Interviewer: The target is a protein-tyrosine-phosphatase from Leotiomycetes: MEEKKSAIRVIPDLYLSSFPNELDKKYTHVLNMCMTPHKALSHASHPPESLHLKLLDWDDITPYIPQILMYITTVLENPQNRVLVHCVLGVNRSAAAVIAYLCHRNGSNATTALEYLKGRKLDVQPSAMFLQQIDKYFGYKDTFEVDPMVAFHERLRKRKAGK

The starting nanobody, numbered sequentially along its chain, is: QVQLVEYGGGSVQAGGYLRLSCVASGSTSSIIVTGWYRQAPGKERELVASITDGDTTLYADSVKGRFTISRDNAKNTVYLQMNSLKPEDTAVYYCAALVFGPGSRQYWGQGTQVTVSS

The two are predicted to dock like this:
Amino acid sequence: MEEKKSAIRVIPDLYLSSFPNELDKKYTHVLNMCMTPHKALSHASHPPESLHLKLLDWDDITPYIPQILMYITTVLENPQNRVLVHCVLGVNRSAAAVIAYLCHRNGSNATTALEYLKGRKLDVQPSAMFLQQIDKYFGYKDTFEVDPMVAFHERLRKRKAGK
Amino acid sequence: QVQLVEYGGGSVQAGGYLRLSCVASGSTSSIIVTGWYRQAPGKERELVASITDGDTTLYADSVKGRFTISRDNAKNTVYLQMNSLKPEDTAVYYCAALVFGPGSRQYWGQGTQVTVSS
């Protein structure tokens, strides 16, 4: 019951939630994807490191994708770290950030990453706009017929050639 | 494979300035974001600034207005201009780059010491 409203583990050490009322001490890092800042991360003897990427539901996520990827990748290089990614409701902006990371990590398109994520947090509902922006950024075709790794290598070739 | 080498560290008095350089070599055309991190003794590594291959920049709150990140694509170099330096900026500064491709492929330099004395 309460777990439906709390942070959900997407993969080891990576969590997704709505806006947390209080930050669990297990998190070493927080990526806040919404306009609302945390009140001063107060007084805990070891407050988490945080990054605030102010995004509205109708903004273009594309300019932020590389920084989302770098932040999460850097945090997860240390297996003692745990990162919470959140927005207001934990269903759109923060879900899109996690999907972008999964696409990068696994070489999969946004639909495949969304299916995985829904298996972890049933209520995620990232906008079609964000999913299209993510697929366009990675150069994935929005289709199920192409092997993601084949498509990924083709996009790498195009990225090198077309820049 | 990407190799990153930092230059420009050193010791300065508070209020001074330094310019760090991160020179990338190897398969550099696939780098999508380069960042500067720093690590003070006994603390975790923290992001200072980053710049994407689309020139989108991001700064930690503690350095906004004092530090500027920029890049020179022709030289495969990313710069961190550090002005109005404070003793709390003392740290080893690391360059990191994320490469577009399957899996997480992030590369790190060996770091350069910056020391700001009061």

Designer: All structures and binding outcomes here are computed predictions, not laboratory measurements.

Interviewer: Tighter or looser binding after the nanobody mutations L58G and Q106R?

Designer: Much looser, by prediction. In CDR2, L58 rests against the target's L51, L53 and Q67. In CDR3, Q106 meets target M70 and T73 and hydrogen-bonds to T74. Glycine removes a hydrophobic side chain and arginine adds charge, but this design cannot be placed reliably, so its contacts are unknown.

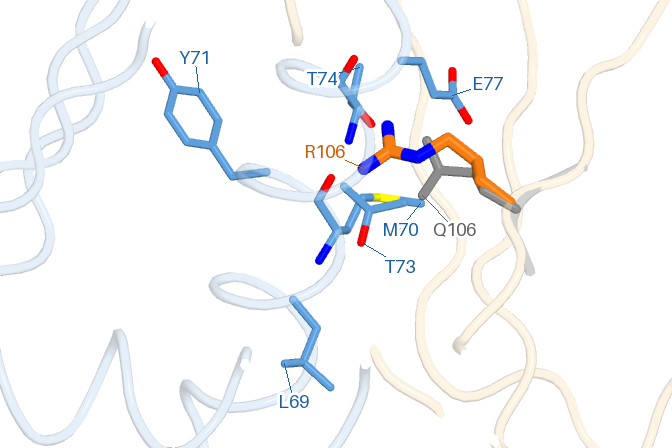
Q106R on the earlier pose near target M70, T73, T74 and E77, with the old side chain gray, the new one orange and target residues blue. Dashes in these pictures mark polar contacts in a single prediction; the text counts only contacts that most of the models share.

Interviewer: Is G103Y a neutral change as far as binding goes?

Designer: No, it's predicted to be very detrimental. This CDR3 glycine has no steady target contact, yet tyrosine leaves no dependable pose. The loop may need glycine's flexibility or lack room for a ring.

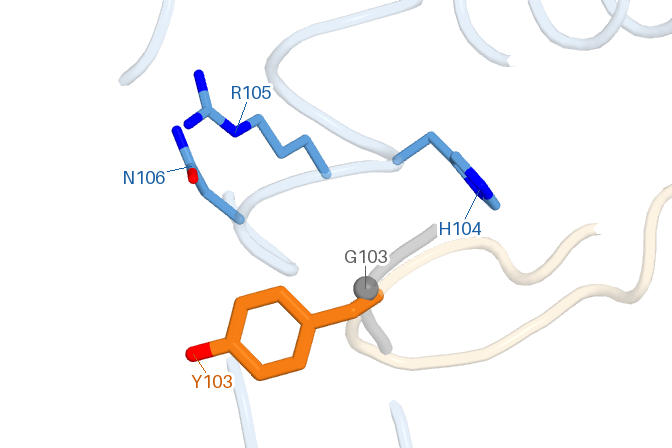
G103Y on the earlier pose, beside target H104, R105 and N106.

Interviewer: Is Q106R alone likely to gain or lose affinity?

Designer: Likely to lose it. Arginine forms a salt bridge with target E77 but gives up M70, T73 and T74, and new contacts elsewhere don't compensate. Lying close along that helix may matter more than pairing charges. The loss is milder than with L58G included, suggesting that removing the leucine does its own harm.

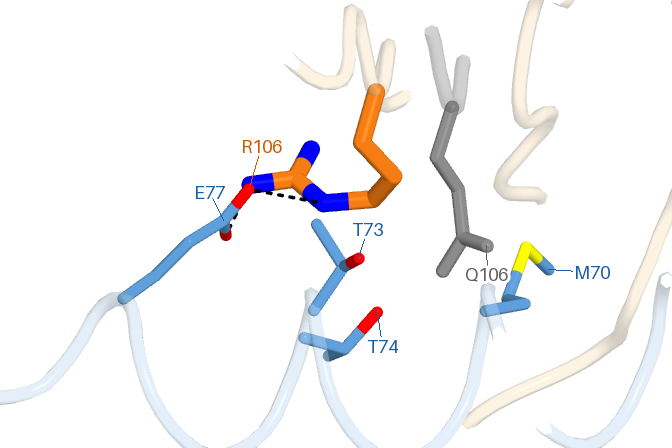
Q106R with target M70, T73, T74 and E77.

Interviewer: Are T52S and F100L together likely to hurt the interaction?

Designer: No, they're predicted to help, and this design becomes the running best. In CDR2, serine keeps threonine's contact with target P66 but drops Q67. In CDR3, leucine sits against target F138, as phenylalanine does. Smaller side chains may fit more easily, though neither mutation can be credited separately.

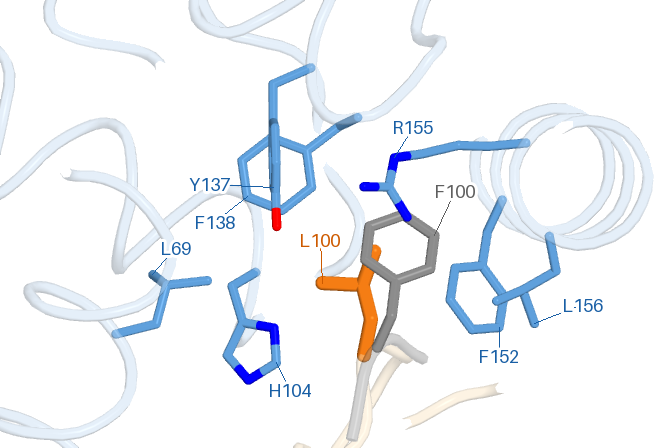
F100L among target residues including L69, Y137, F138 and F152.

Interviewer: Does S52P reduce binding to the target?

Designer: Yes, predicted binding falls. Both residues touch target P66, so the contacts don't explain it. Proline removes a hydroxyl and restricts the backbone, either of which might disturb CDR2.

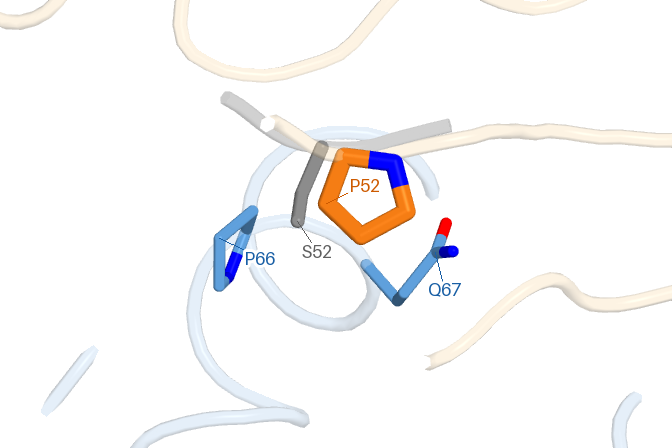
S52P beside target P66 and Q67.

Interviewer: Tighter or looser after D53G with L98T?

Designer: Far looser in the prediction, with no trustworthy placement. D53 in CDR2 only grazes target P66, whereas L98 in CDR3 nestles against target L69 and M70. A shorter, more polar threonine probably covers that greasy patch poorly, but the glycine could also contribute.

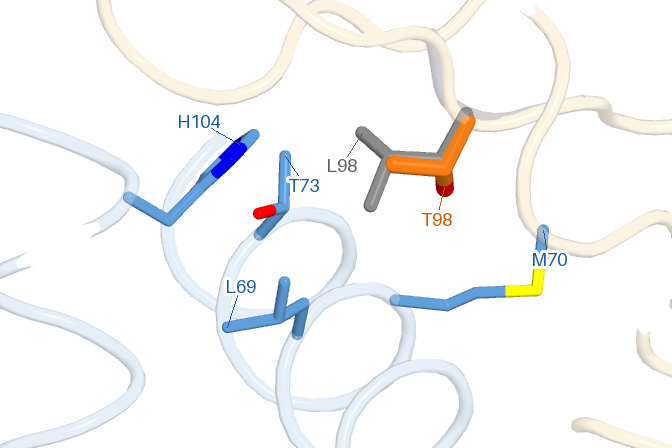
L98T on the earlier pose, with target L69, M70, T73 and H104.

Interviewer: Is V33E plus P102V neutral for binding?

Designer: No, it's computed to be highly detrimental, and the binding geometry becomes uncertain. V33 in CDR1 covers target P66 and M70, while P102 in CDR3 has no consistent contact in the running best. Burying glutamate's charge against nonpolar residues is a plausible cause, though it isn't isolated.

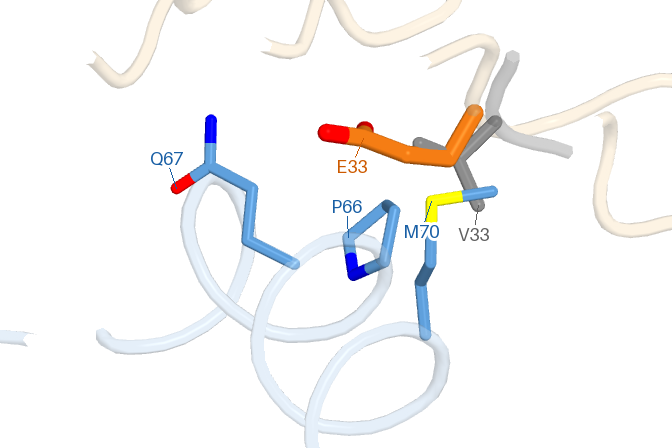
V33E with target P66, Q67 and M70.

Interviewer: Would you expect I32M with P102F to gain or lose affinity?

Designer: I'd expect a large loss. I32 in CDR1 leans on target P66, and the binder's P102 has no stable partner. No convincing complex emerges. Flexible methionine may fit less snugly than isoleucine, or the proline may be shaping CDR3.

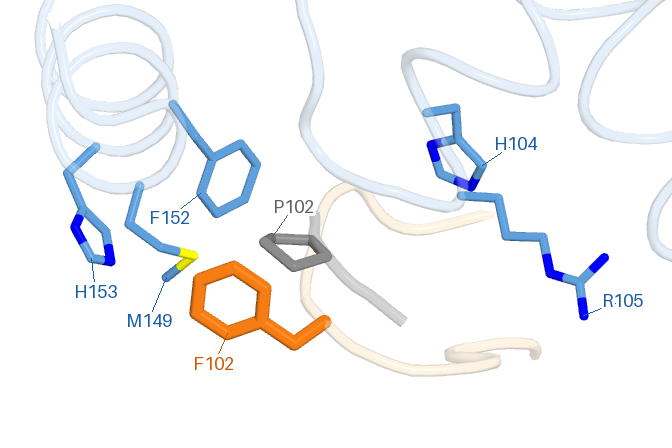
P102F on the earlier pose, near target H104, R105, M149, F152 and H153.

Interviewer: Could you tell me whether A96E with L100D is likely to hurt the interaction?

Designer: Yes, it's predicted to hurt badly. In CDR3, A96 just brushes target M70, and L100 lies against target F138. The new pose is unresolved, but both mutations put negative charge beside hydrophobic surface, where shedding water would be costly.

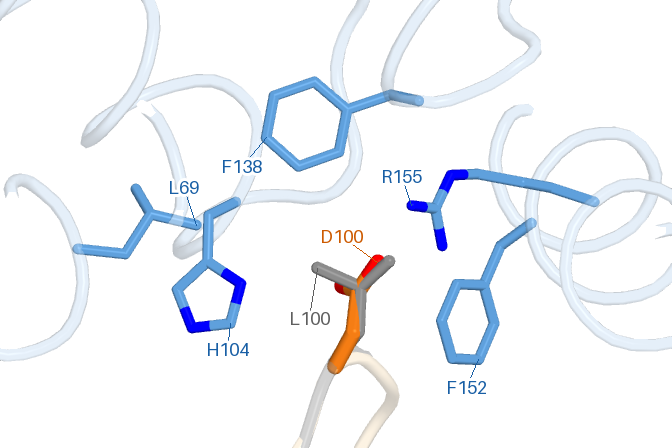
L100D on the earlier pose, with target L69, H104, F138, F152 and R155.

Interviewer: Does G101R reduce binding?

Designer: No, it increases predicted binding and joins the running best. Like glycine, the arginine hardly reaches target H104, but its CDR3 neighbours engage. P102 meets target G107, G103 forms a backbone-to-backbone hydrogen bond with target H104, and S104 adds another backbone hydrogen bond to that histidine. The binder's L98 and Q106 lose contact with target M70 and T73, respectively. The benefit seems indirect, perhaps through loop shape.

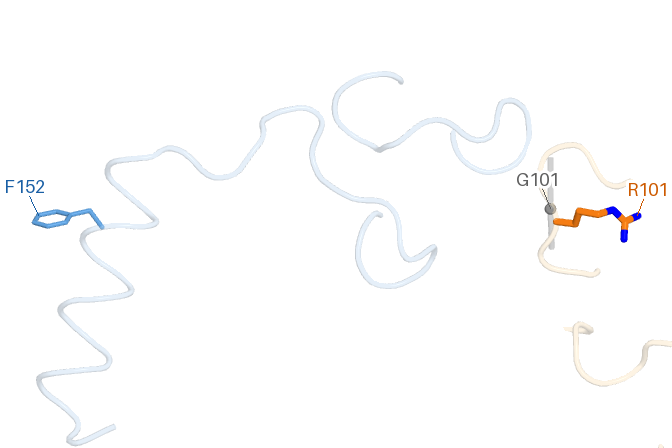
G101R with target F152.

Interviewer: Tighter or looser after A97L and S104D?

Designer: Much looser, as modelled. In CDR3, position 97 only skims target M70 with either side chain, while aspartate at 104 loses serine's bond to target H104. The binder's P102 and G103 also let go of target G107 and H104, and Q106 loses its packing against target M70. Either mutation might be unseating the loop.

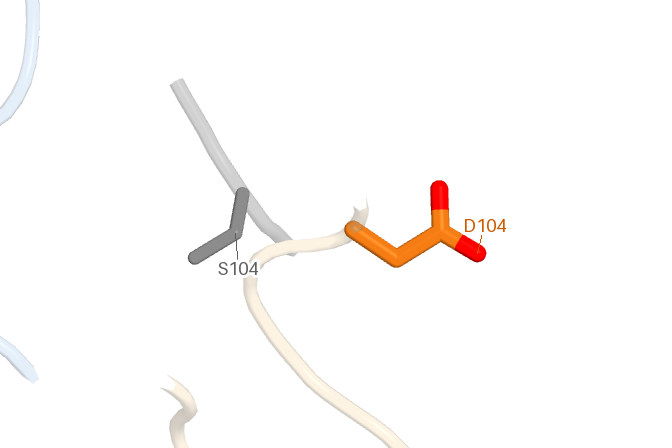
S104D with the old binder laid onto the new pose and no target residue close enough to draw.

Interviewer: Is S50T with L100P a neutral change?

Designer: No, the prediction is strongly detrimental. In CDR2, threonine turns a marginal contact with target Q67 into a hydrogen bond. However, proline abandons leucine's contacts with target Y137 and F138, and CDR3 loses its hold on target G107 and its bonds to H104. Those losses probably outweigh the gains, although the two mutations aren't separated.

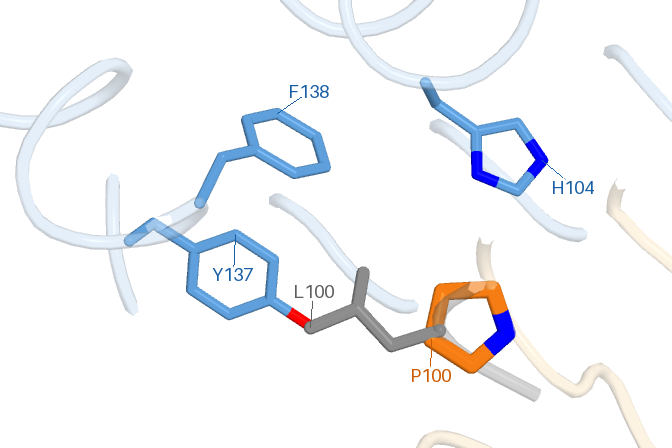
L100P with target H104, Y137 and F138.

Interviewer: Is L58I likely to gain or lose affinity?

Designer: Likely neither. Predicted affinity holds, and the running best keeps leucine. Isoleucine, similarly sized and hydrophobic, reaches the same target residues, L51, L53 and Q67. New backbone hydrogen bonds from binder L47 to target E49 and binder G103 to target R105 bring no clear advantage.

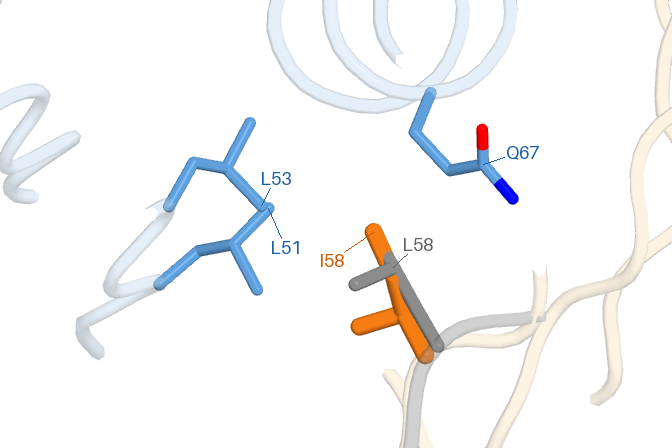
L58I with target L51, L53 and Q67.

Interviewer: Is S52M likely to hurt the interaction?

Designer: Yes, severely, according to the prediction. Methionine keeps target P66 and adds Q67, but binder T56 loses its backbone hydrogen bond to Q67, and binder L58 loses target L53. Despite some gains elsewhere, the long side chain may crowd CDR2 out of position.

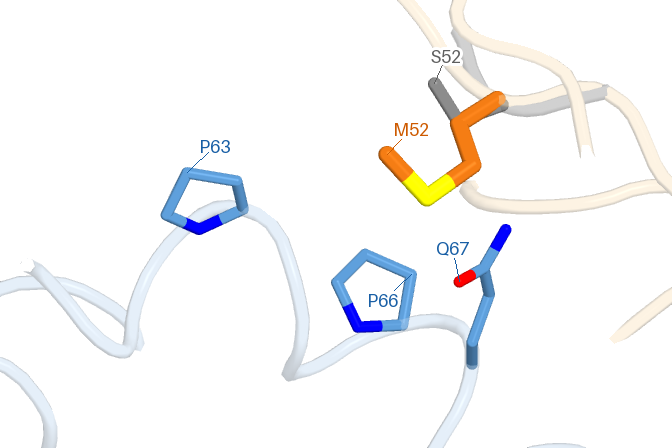
S52M near target P63, P66 and Q67, with the old binder laid onto the new pose.

Interviewer: Do G35S and D53I reduce binding?

Designer: Yes, modelled binding drops sharply, and the nanobody sits differently. Position 35 in CDR1 loses its faint contact with target M70, while position 53 goes from brushing target P66 to lying against F138. A new hydrophobic side chain may encourage a poorer arrangement, though the serine could also be responsible.

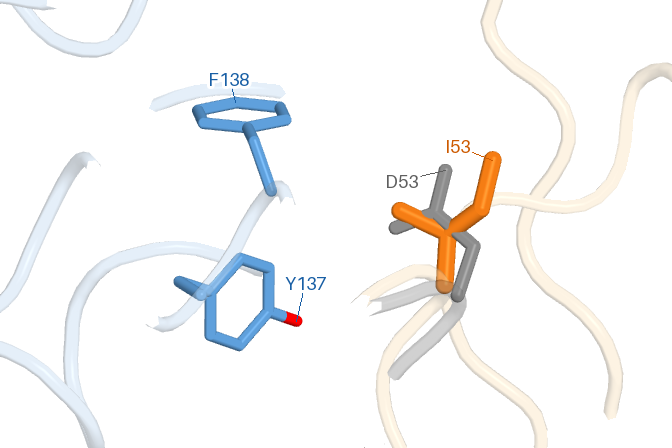
D53I near target Y137 and F138, with the old binder laid onto the new pose.

Interviewer: Tighter or looser after L58I with Q106P?

Designer: Tighter, by prediction, and both are kept. Isoleucine retains target L51 and Q67 but loses L53. Proline gives up glutamine's hydrogen bonds to target M70, T74 and E77 and lays its ring against T73, T74 and E77. Binder L47 and S50 gain hydrogen bonds to target E49 and Q67, respectively, and binder E46 no longer sits near the like-charged E49, although binder Y37 loses its bond to T74. Since L58I alone is neutral, proline probably drives the gain, perhaps by fitting the helix more closely.

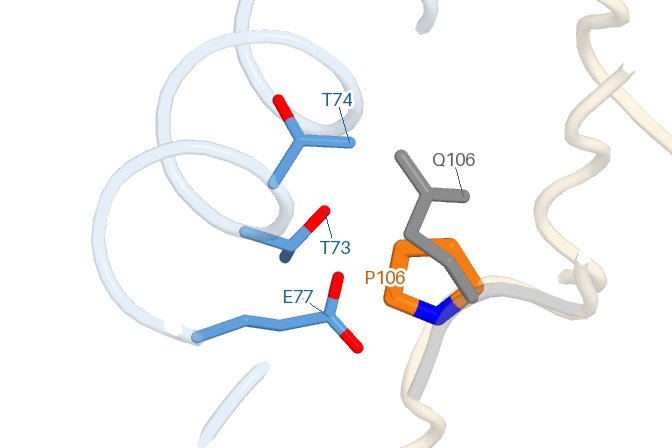
Q106P near target T73, T74 and E77, with the old binder laid onto the new pose.

Interviewer: Which design is best overall?

Designer: The one carrying T52S, L58I, F100L, G101R and Q106P. It is predicted to bind far better than the start, with a confidently modelled interface: QVQLVEYGGGSVQAGGYLRLSCVASGSTSSIIVTGWYRQAPGKERELVASISDGDTTIYADSVKGRFTISRDNAKNTVYLQMNSLKPEDTAVYYCAALVLRPGSRPYWGQGTQVTVSS

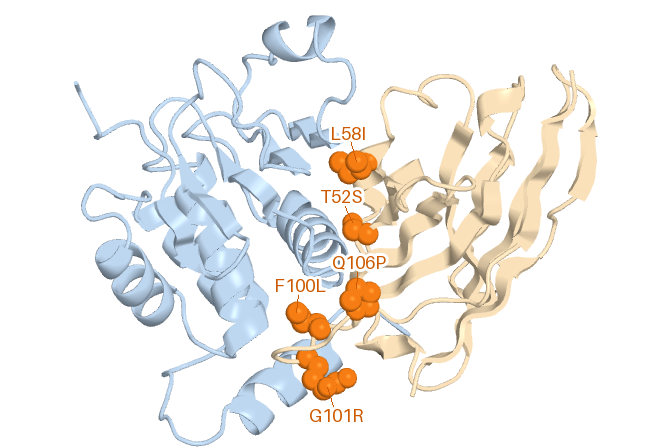
The final complex, with the target pale blue, the binder pale orange and side chains that differ from the start as orange spheres.

Interviewer: What does this target want from a binder?

Designer: The predictions favor hydrophobic cover for the target's helical P66, L69 and M70, supplied by binder I32, V33 and L98. Farther along, binder P106 and the framework aromatics Y37 and W108 meet target T74, with W108 also hydrogen-bonding to E77.

In CDR2, they favor a small serine at 52, hydrogen bonds from S50 and T56 to target Q67, and leucine or isoleucine at 58 against target L51. In CDR3, they favor leucine at 100 against target Y137 and F138, and arginine at 101, with P102, G103 and S104 preserved to engage target G107 and H104.

They disfavor methionine or proline at binder position 52, tyrosine at 103 and arginine at 106. Less certainly, because the mutations come in pairs, they argue against acidic residues facing hydrophobic patches, glycine at 58, threonine at 98 and proline at 100. An added salt bridge or hydrogen bond seems to help little when the surrounding fit is lost.